Student: A tyrosine sits on a helix of this target, an EF-hand domain-containing protein from Rhodotorula, and a nanobody is designed against the surface around it.

The target is: MSDIDKTQVPETTEAAAPDAAPSVLLTEEGELSDKFYEILQTVFLKHAKFPESVADEQDPLKRAKAGSMGRTEMNAFAKATNGSDLPNDQWEELTTYLDVNDNTELTFKGFISLYSLQTENDEAETNKDLEHWGYDPKTLELVSRSTTEEKVEEKAE

The starting nanobody is: EVQLVESGGGLVQPGGSLRLSCAASGGKRPVKLYGWFRQAPGKEREFVAAINWSAGRTAYADSVKGRFTISADNSKNTAYLQMNSLKPEDTAVYYCAKLFLFNANDWGQGTLVTVSS

Folding the sequences together gives this model.
Amino acid sequence: MSDIDKTQVPETTEAAAPDAAPSVLLTEEGELSDKFYEILQTVFLKHAKFPESVADEQDPLKRAKAGSMGRTEMNAFAKATNGSDLPNDQWEELTTYLDVNDNTELTFKGFISLYSLQTENDEAETNKDLEHWGYDPKTLELVSRSTTEEKVEEKAE
Amino acid sequence: EVQLVESGGGLVQPGGSLRLSCAASGGKRPVKLYGWFRQAPGKEREFVAAINWSAGRTAYADSVKGRFTISADNSKNTAYLQMNSLKPEDTAVYYCAKLFLFNANDWGQGTLVTVSS
């Protein structure tokens, strides 16, 4: 009973965030901050697959807009970020509500929507993801000095 | 803390049309993802339609495709469900929802639609 999905527990931390203070992740209007958007673009580019038509594309946004994450890519992303594959029922929910291509694969627009909704619902979960990706969730700056993040930083060189 | 109020239900003949509205208030940010669900007497609540207005994405249950259209007016924080070619099997209480993924939804109180001769 108490071991129900953490995304359903609104009463601990992050619940009832102060009304007057915008987060660094979402504006008061609910849009992504520019810095958070750029982080999500970078993460999407690392995990998505891309059609041949953008093989030489140098503009990261144009490339991201052509990319997609099918079930395989999303499971790898979920395992890398959260430690486990995405359950089937959650995949069905994502593909029902979020933007997908003709192959029922999550688009960049869909990935952005996923994090917009997750962050409004449970900002602490997004902060954990940011830390896993190597960012300070309060400043959104890339952090070069943690045990796991040091390995990511060294590899990204 | 967001409050959702449905309106526009009523009695309509088969083949007729109704437009439902869902007004959201009390939230700090505009609703990003609206859903419409319905529950007929003795049945489980079922998905009807959803709109992700920021992504321009809509989804529909197969039973309503081509007959129902979901839309949103973000400036009014309101979603709509245009229901055309109504059938007796569309009779239900229709609920609006502010959707979050993975079982975290806010629900309205519902509006009754009766399709009957």

How should I read the variants?

Tutor: Structures and binding effects alike are computed predictions, not measurements. Each variant is compared with the baseline, the best design so far. Numbering runs sequentially along each chain, without an antibody scheme.

Student: Take K32R with F102W. In CDR1, Lys32 forms a salt bridge with target Glu120, hydrogen-bonds to Gly30's backbone and touches Leu117. In CDR3, Phe102 rests on target Gln90, Glu93 and Leu94.

Tutor: The pair is strongly disfavored by the calculation, and no reliable binding mode emerges. Both replacements add bulk, so either might crowd its site.

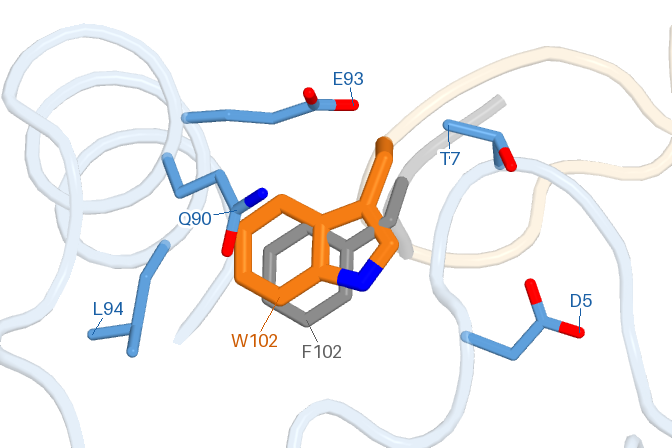
F102W near target Gln90, Glu93 and Leu94, with the old side chain gray, the new one orange and target residues blue. These views use one predicted model apiece and draw its polar contacts as dashes; some don't hold up in repeat predictions, and the text doesn't count them.

Student: What about K32H with L33I? Lys32 holds that salt bridge, and its neighbor Leu33 lies against target Tyr97, the helix tyrosine, and Leu117.

Tutor: The calculation strongly disfavors them and cannot place the nanobody with confidence. Histidine is shorter than lysine and mostly neutral, so the salt bridge may be lost, though isoleucine's branching could also contribute.

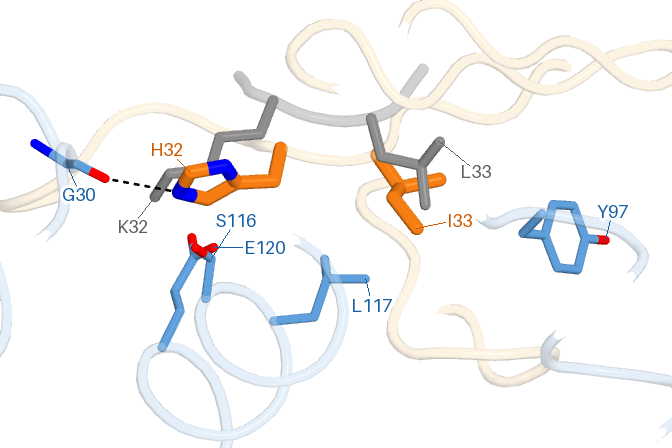
K32H and L33I with target Gly30, Tyr97, Leu117 and Glu120.

Student: And R29K with F100W? Arg29 lies along the target loop from Leu26 to Gly30, bonding to Thr27's backbone, while Phe100 touches target Glu120 and Asn121.

Tutor: The calculation is indifferent, so the baseline stays. Lys29 gives up target Thr27 and Glu28 but reaches Glu120, and Trp100 keeps the same partners, suggesting some latitude at both positions.

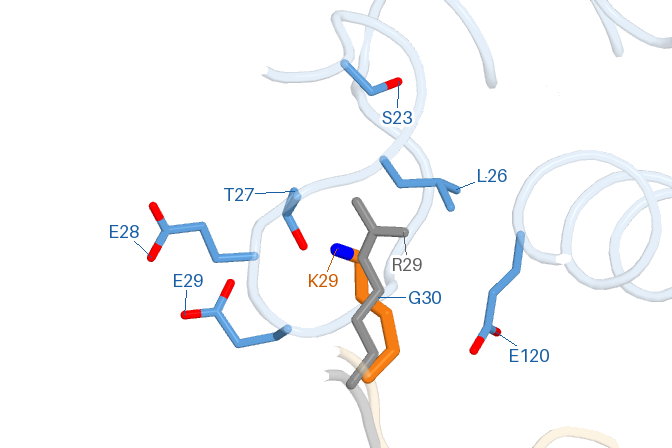
R29K beside target Leu26, Thr27, Glu28, Glu29, Gly30 and Glu120.

Student: Suppose we combine P30S and K32M. Pro30 touches target Glu29, and Lys32 pairs with target Glu120.

Tutor: That is heavily disfavored, with no dependable pose. Methionine has roughly lysine's length without its charge. All three variants replacing Lys32 fare badly, which suggests it matters, although each carries a second replacement.

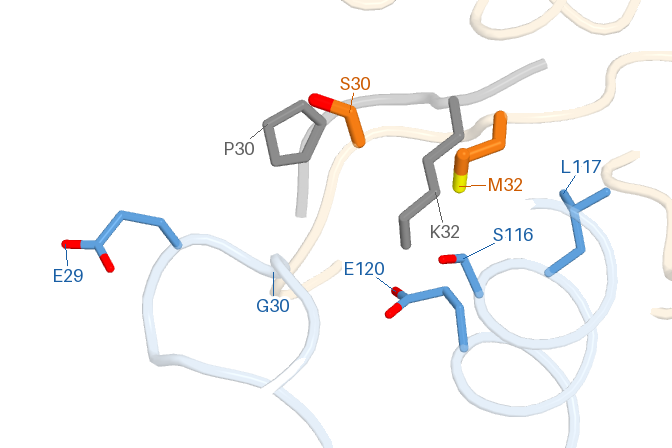
P30S and K32M near target Glu29, Gly30 and Glu120.

Student: How about R57K with F100Y? In CDR2, Arg57 hydrogen-bonds to the backbone of target Thr95, Thr96 and Leu98, while Phe100 meets Glu120 and Asn121.

Tutor: This variant is favored by the calculation and becomes the baseline. The pose shifts: Lys57 rests on target Tyr97 and Leu98, keeping the Leu98 bond, and Tyr100 touches Asn121 alone. Binder Ala55 gains a backbone bond to target Lys109, while binder Lys98 loses a salt bridge to Glu120. The slimmer lysine may settle better by the helix end, but neither replacement is isolated.

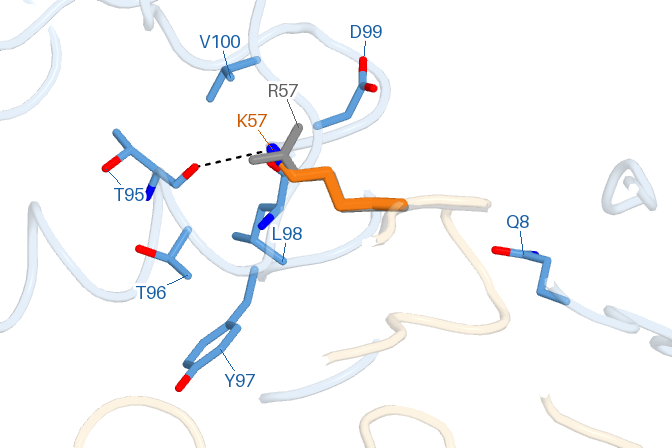
R57K beside target Thr95, Thr96, Tyr97 and Leu98.

Student: What of G56Y with K57S? Gly56 has no steady contact, and Lys57 sits on target Tyr97 and Leu98.

Tutor: They come out about level and are not kept. In a shifted pose, Tyr56 grazes target Glu31 and Lys109, and Ser57 grazes Asp99 and Lys109. Binder Leu33 and Ala50 leave Tyr97, perhaps offset by binder Phe47 reaching target Thr96 and Leu101 reaching Glu93.

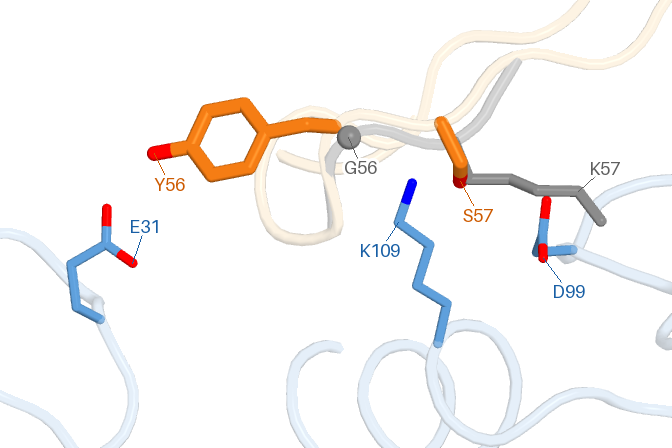
G56Y and K57S near target Glu31, Asp99 and Lys109.

Student: Consider S54N, L101S and F102N. Ser54 brushes target Ser113, Leu101 nestles against target Tyr97, Leu98 and Leu117, and Phe102 covers Gln90, Glu93, Leu94 and Leu114.

Tutor: The calculation disfavors these by a wide margin, leaving the pose uncertain. Two hydrophobic side chains become small and polar together, probably leaving the target's leucines poorly covered, though no single replacement can be blamed.

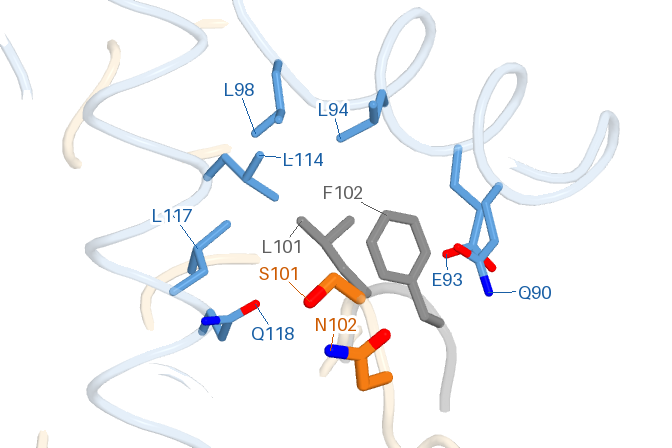
L101S and F102N near target Glu93, Leu94, Leu98, Leu114 and Leu117.

Student: And A55Q, K57I and L101W? Ala55's backbone bonds to target Lys109, while Lys57 and Leu101 both touch target Tyr97 and Leu98.

Tutor: They are strongly disfavored, and no convincing complex forms. Tryptophan may be too large for the leucine's niche, but the CDR2 replacements could also be responsible.

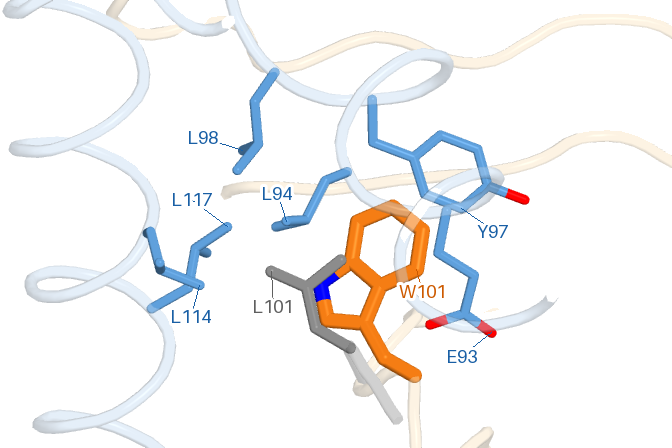
L101W among target Leu94, Tyr97, Leu98 and Leu117.

Student: What happens with K57V and K98L? Lys57 bonds to target Leu98's backbone, and the binder's Lys98 only skims target Asn121.

Tutor: The calculation weighs heavily against them, with no trustworthy pose. Removing two positive charges may weaken attraction to this acidic target, or valine, branched like isoleucine, may fit poorly at 57.

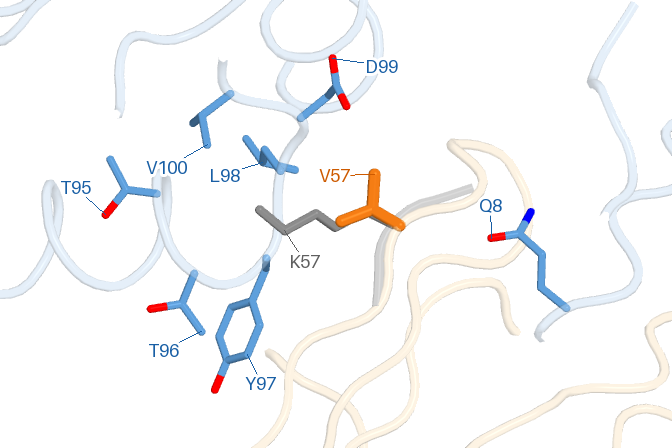
K57V beside target Thr96, Tyr97, Leu98 and Asp99.

Student: Take N52D with G56R. Asn52 hydrogen-bonds to target Ser113, and Gly56 has no regular partner.

Tutor: They are neither favored nor disfavored, so the baseline stands. The pose shifts, bringing binder Leu101 to target Glu93. Asp52 keeps the Ser113 bond and Arg56 finds no lasting contact, which may explain the tie.

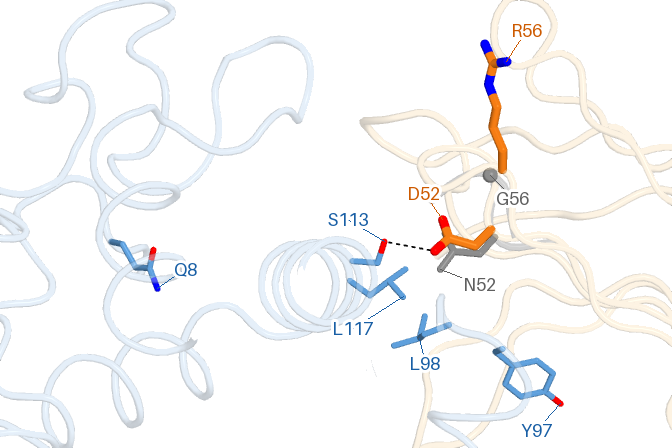
N52D and G56R near target Tyr97, Leu98 and Ser113.

Student: How do R29E, P30W and F102W fare? Arg29 touches target Leu26 and Glu120, Pro30 now has no steady partner, and Phe102 rests on the helix around target Glu93.

Tutor: They are sharply disfavored, and the nanobody's placement is unresolved. A glutamate at binder position 29 could be repelled by the target's nearby glutamates. Trp102 also appears in a second poor variant, again with other replacements.

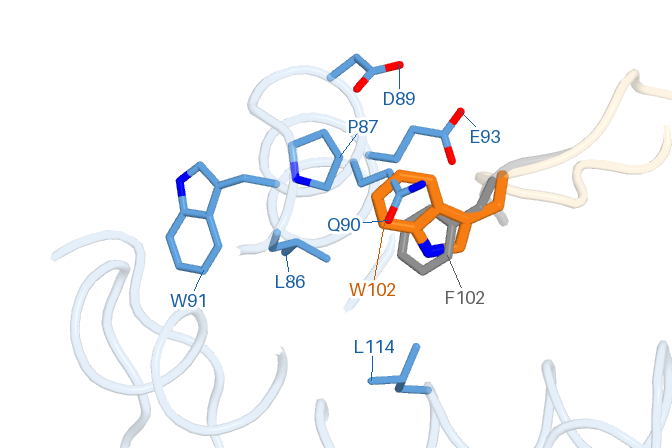
F102W near target Gln90, Trp91, Glu93 and Leu114.

Student: What about K28L with K57Y? Lys28 makes no steady contact, and Lys57 lies on target Tyr97 and Leu98.

Tutor: The calculation strongly disfavors this variant. Binder Leu28 stays free, while Tyr57 touches target Tyr97, Leu98 and Asp99 and bonds to Tyr97's backbone. As the pose shifts, binder Phe37 replaces Leu33 and Ala50 on Tyr97, and Ala55 loses its bond. The contacts do not clearly explain so large a drop.

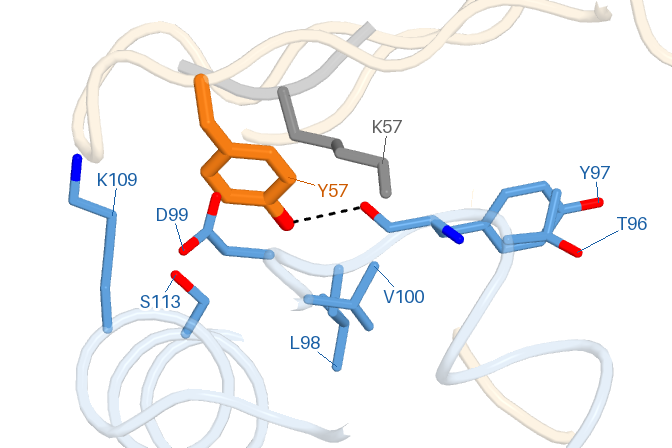
K57Y beside target Tyr97, Leu98, Asp99 and Lys109.

Student: And L33V with T58I? Leu33 touches target Tyr97 and Leu117, while Thr58 has no stable contact.

Tutor: These too are heavily disfavored, without a credible pose. Valine, like isoleucine earlier, branches close to the backbone and may fit less well than leucine, although T58I could contribute.

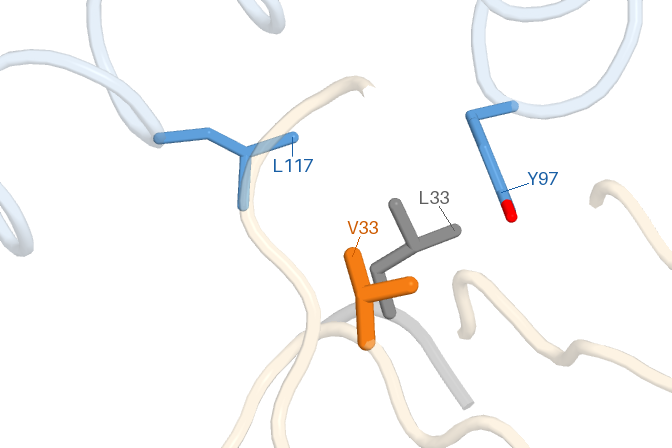
L33V with target Tyr97 and Leu117.

Student: Consider R29Y with A55V. Arg29 meets target Leu26 and Glu120, and Ala55 has its backbone bond to target Lys109.

Tutor: The calculation favors the pair, which joins the baseline. In a shifted pose, Tyr29 spreads over target Leu26, Glu29, Gly30 and Glu120. Val55 keeps the bond and adds packing against target Asp99 and Lys109. Broader coverage at either position plausibly outweighs a hydrogen bond lost between binder Lys32 and target Ser116.

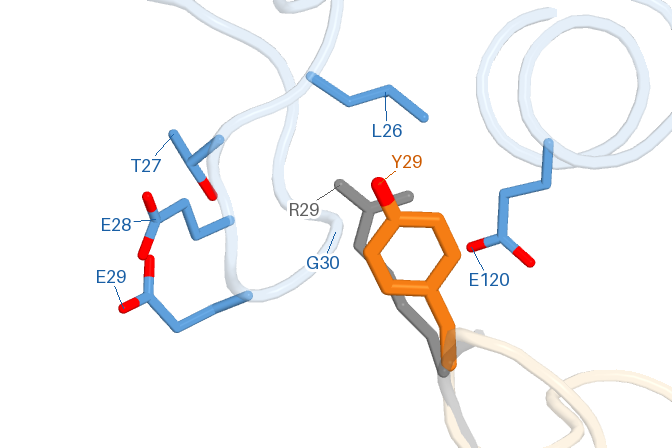
R29Y beside target Leu26, Glu29, Gly30 and Glu120.

Student: What of Y29S with L99F? Tyr29 covers that loop, and the binder's Leu99 leans on target Tyr97.

Tutor: They are strongly disfavored, and the nanobody docks differently. Ser29 hardly reaches target Glu120, while Phe99 lands on target Glu93, Leu94 and Leu114, with a backbone bond to Asn121. Losing loop coverage or adding bulk beside Tyr97 could each upset the fit.

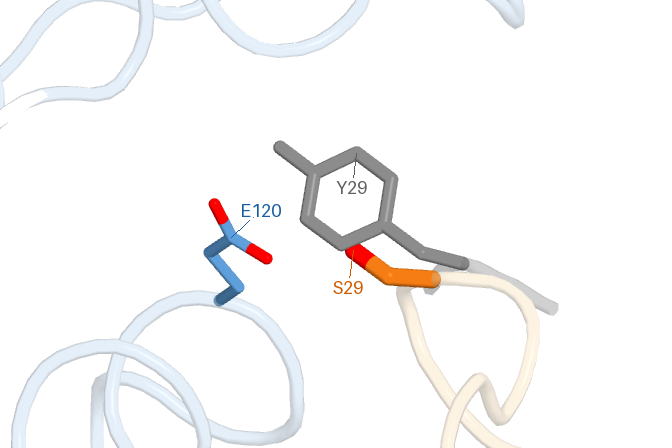
Y29S near target Glu120.

Student: And W53T, S54D and F102D? Trp53 has no steady contact, Ser54 brushes target Lys109 and Ser113, and Phe102 rests on target Gln90, Glu93 and Leu94, bonding to Glu93 through the backbone.

Tutor: This set is favored by the calculation and is carried forward. Thr53 stays free, and Asp54 grazes target Lys109, Ser113 and Ser116. Asp102 keeps the backbone bond and hydrogen-bonds to target Tyr97, despite sitting near Glu93's like charge. With the pose shifted, binder Lys32 regains Ser116 and Lys98 regains Glu120, while Leu101 leaves target Leu98, Leu114 and Leu117. The polar gains may explain the result, but the credit cannot be divided.

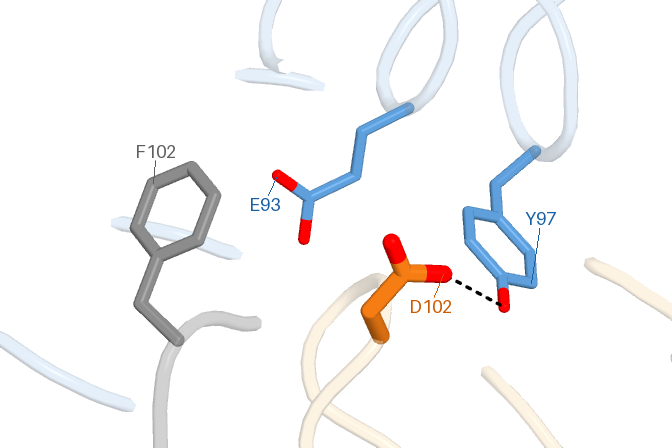
F102D beside target Glu93 and Tyr97.

Student: Which design is best overall?

Tutor: That last one, carrying R29Y, W53T, S54D, A55V, R57K, F100Y and F102D. It is strongly favored over the start, with a confidently predicted interface.

Its sequence is: EVQLVESGGGLVQPGGSLRLSCAASGGKYPVKLYGWFRQAPGKEREFVAAINTDVGKTAYADSVKGRFTISADNSKNTAYLQMNSLKPEDTAVYYCAKLYLDNANDWGQGTLVTVSS

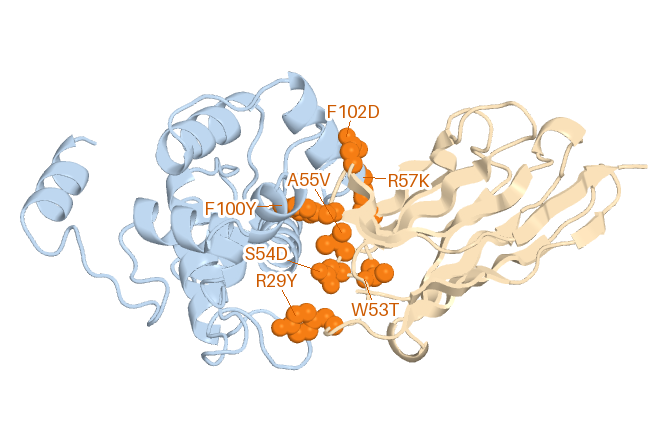
The final complex, with the target pale blue, the binder pale orange and side chains that differ from the start as orange spheres.

Student: So what does this target want from a binder?

Tutor: The predictions favor surrounding target Tyr97 with modest hydrophobic side chains, binder Leu33, Ala50 and Leu101, along with Lys57 and hydrogen bonds from Asn52 and Asp102. They favor binder Lys32 and Lys98 facing target Glu120, an aromatic ring at 100 by Asn121, Tyr29 across the Leu26 loop, and Val55 against Asp99 and Lys109. Binder position 56 seems permissive, and 102 need not be aromatic.

They disfavor variants that replace Lys32, put valine or isoleucine at 33 or 57, tyrosine at 57, glutamate or serine at 29, serine or tryptophan at 101, phenylalanine at 99, or tryptophan at 102. Since every variant combines replacements, these preferences remain inferences.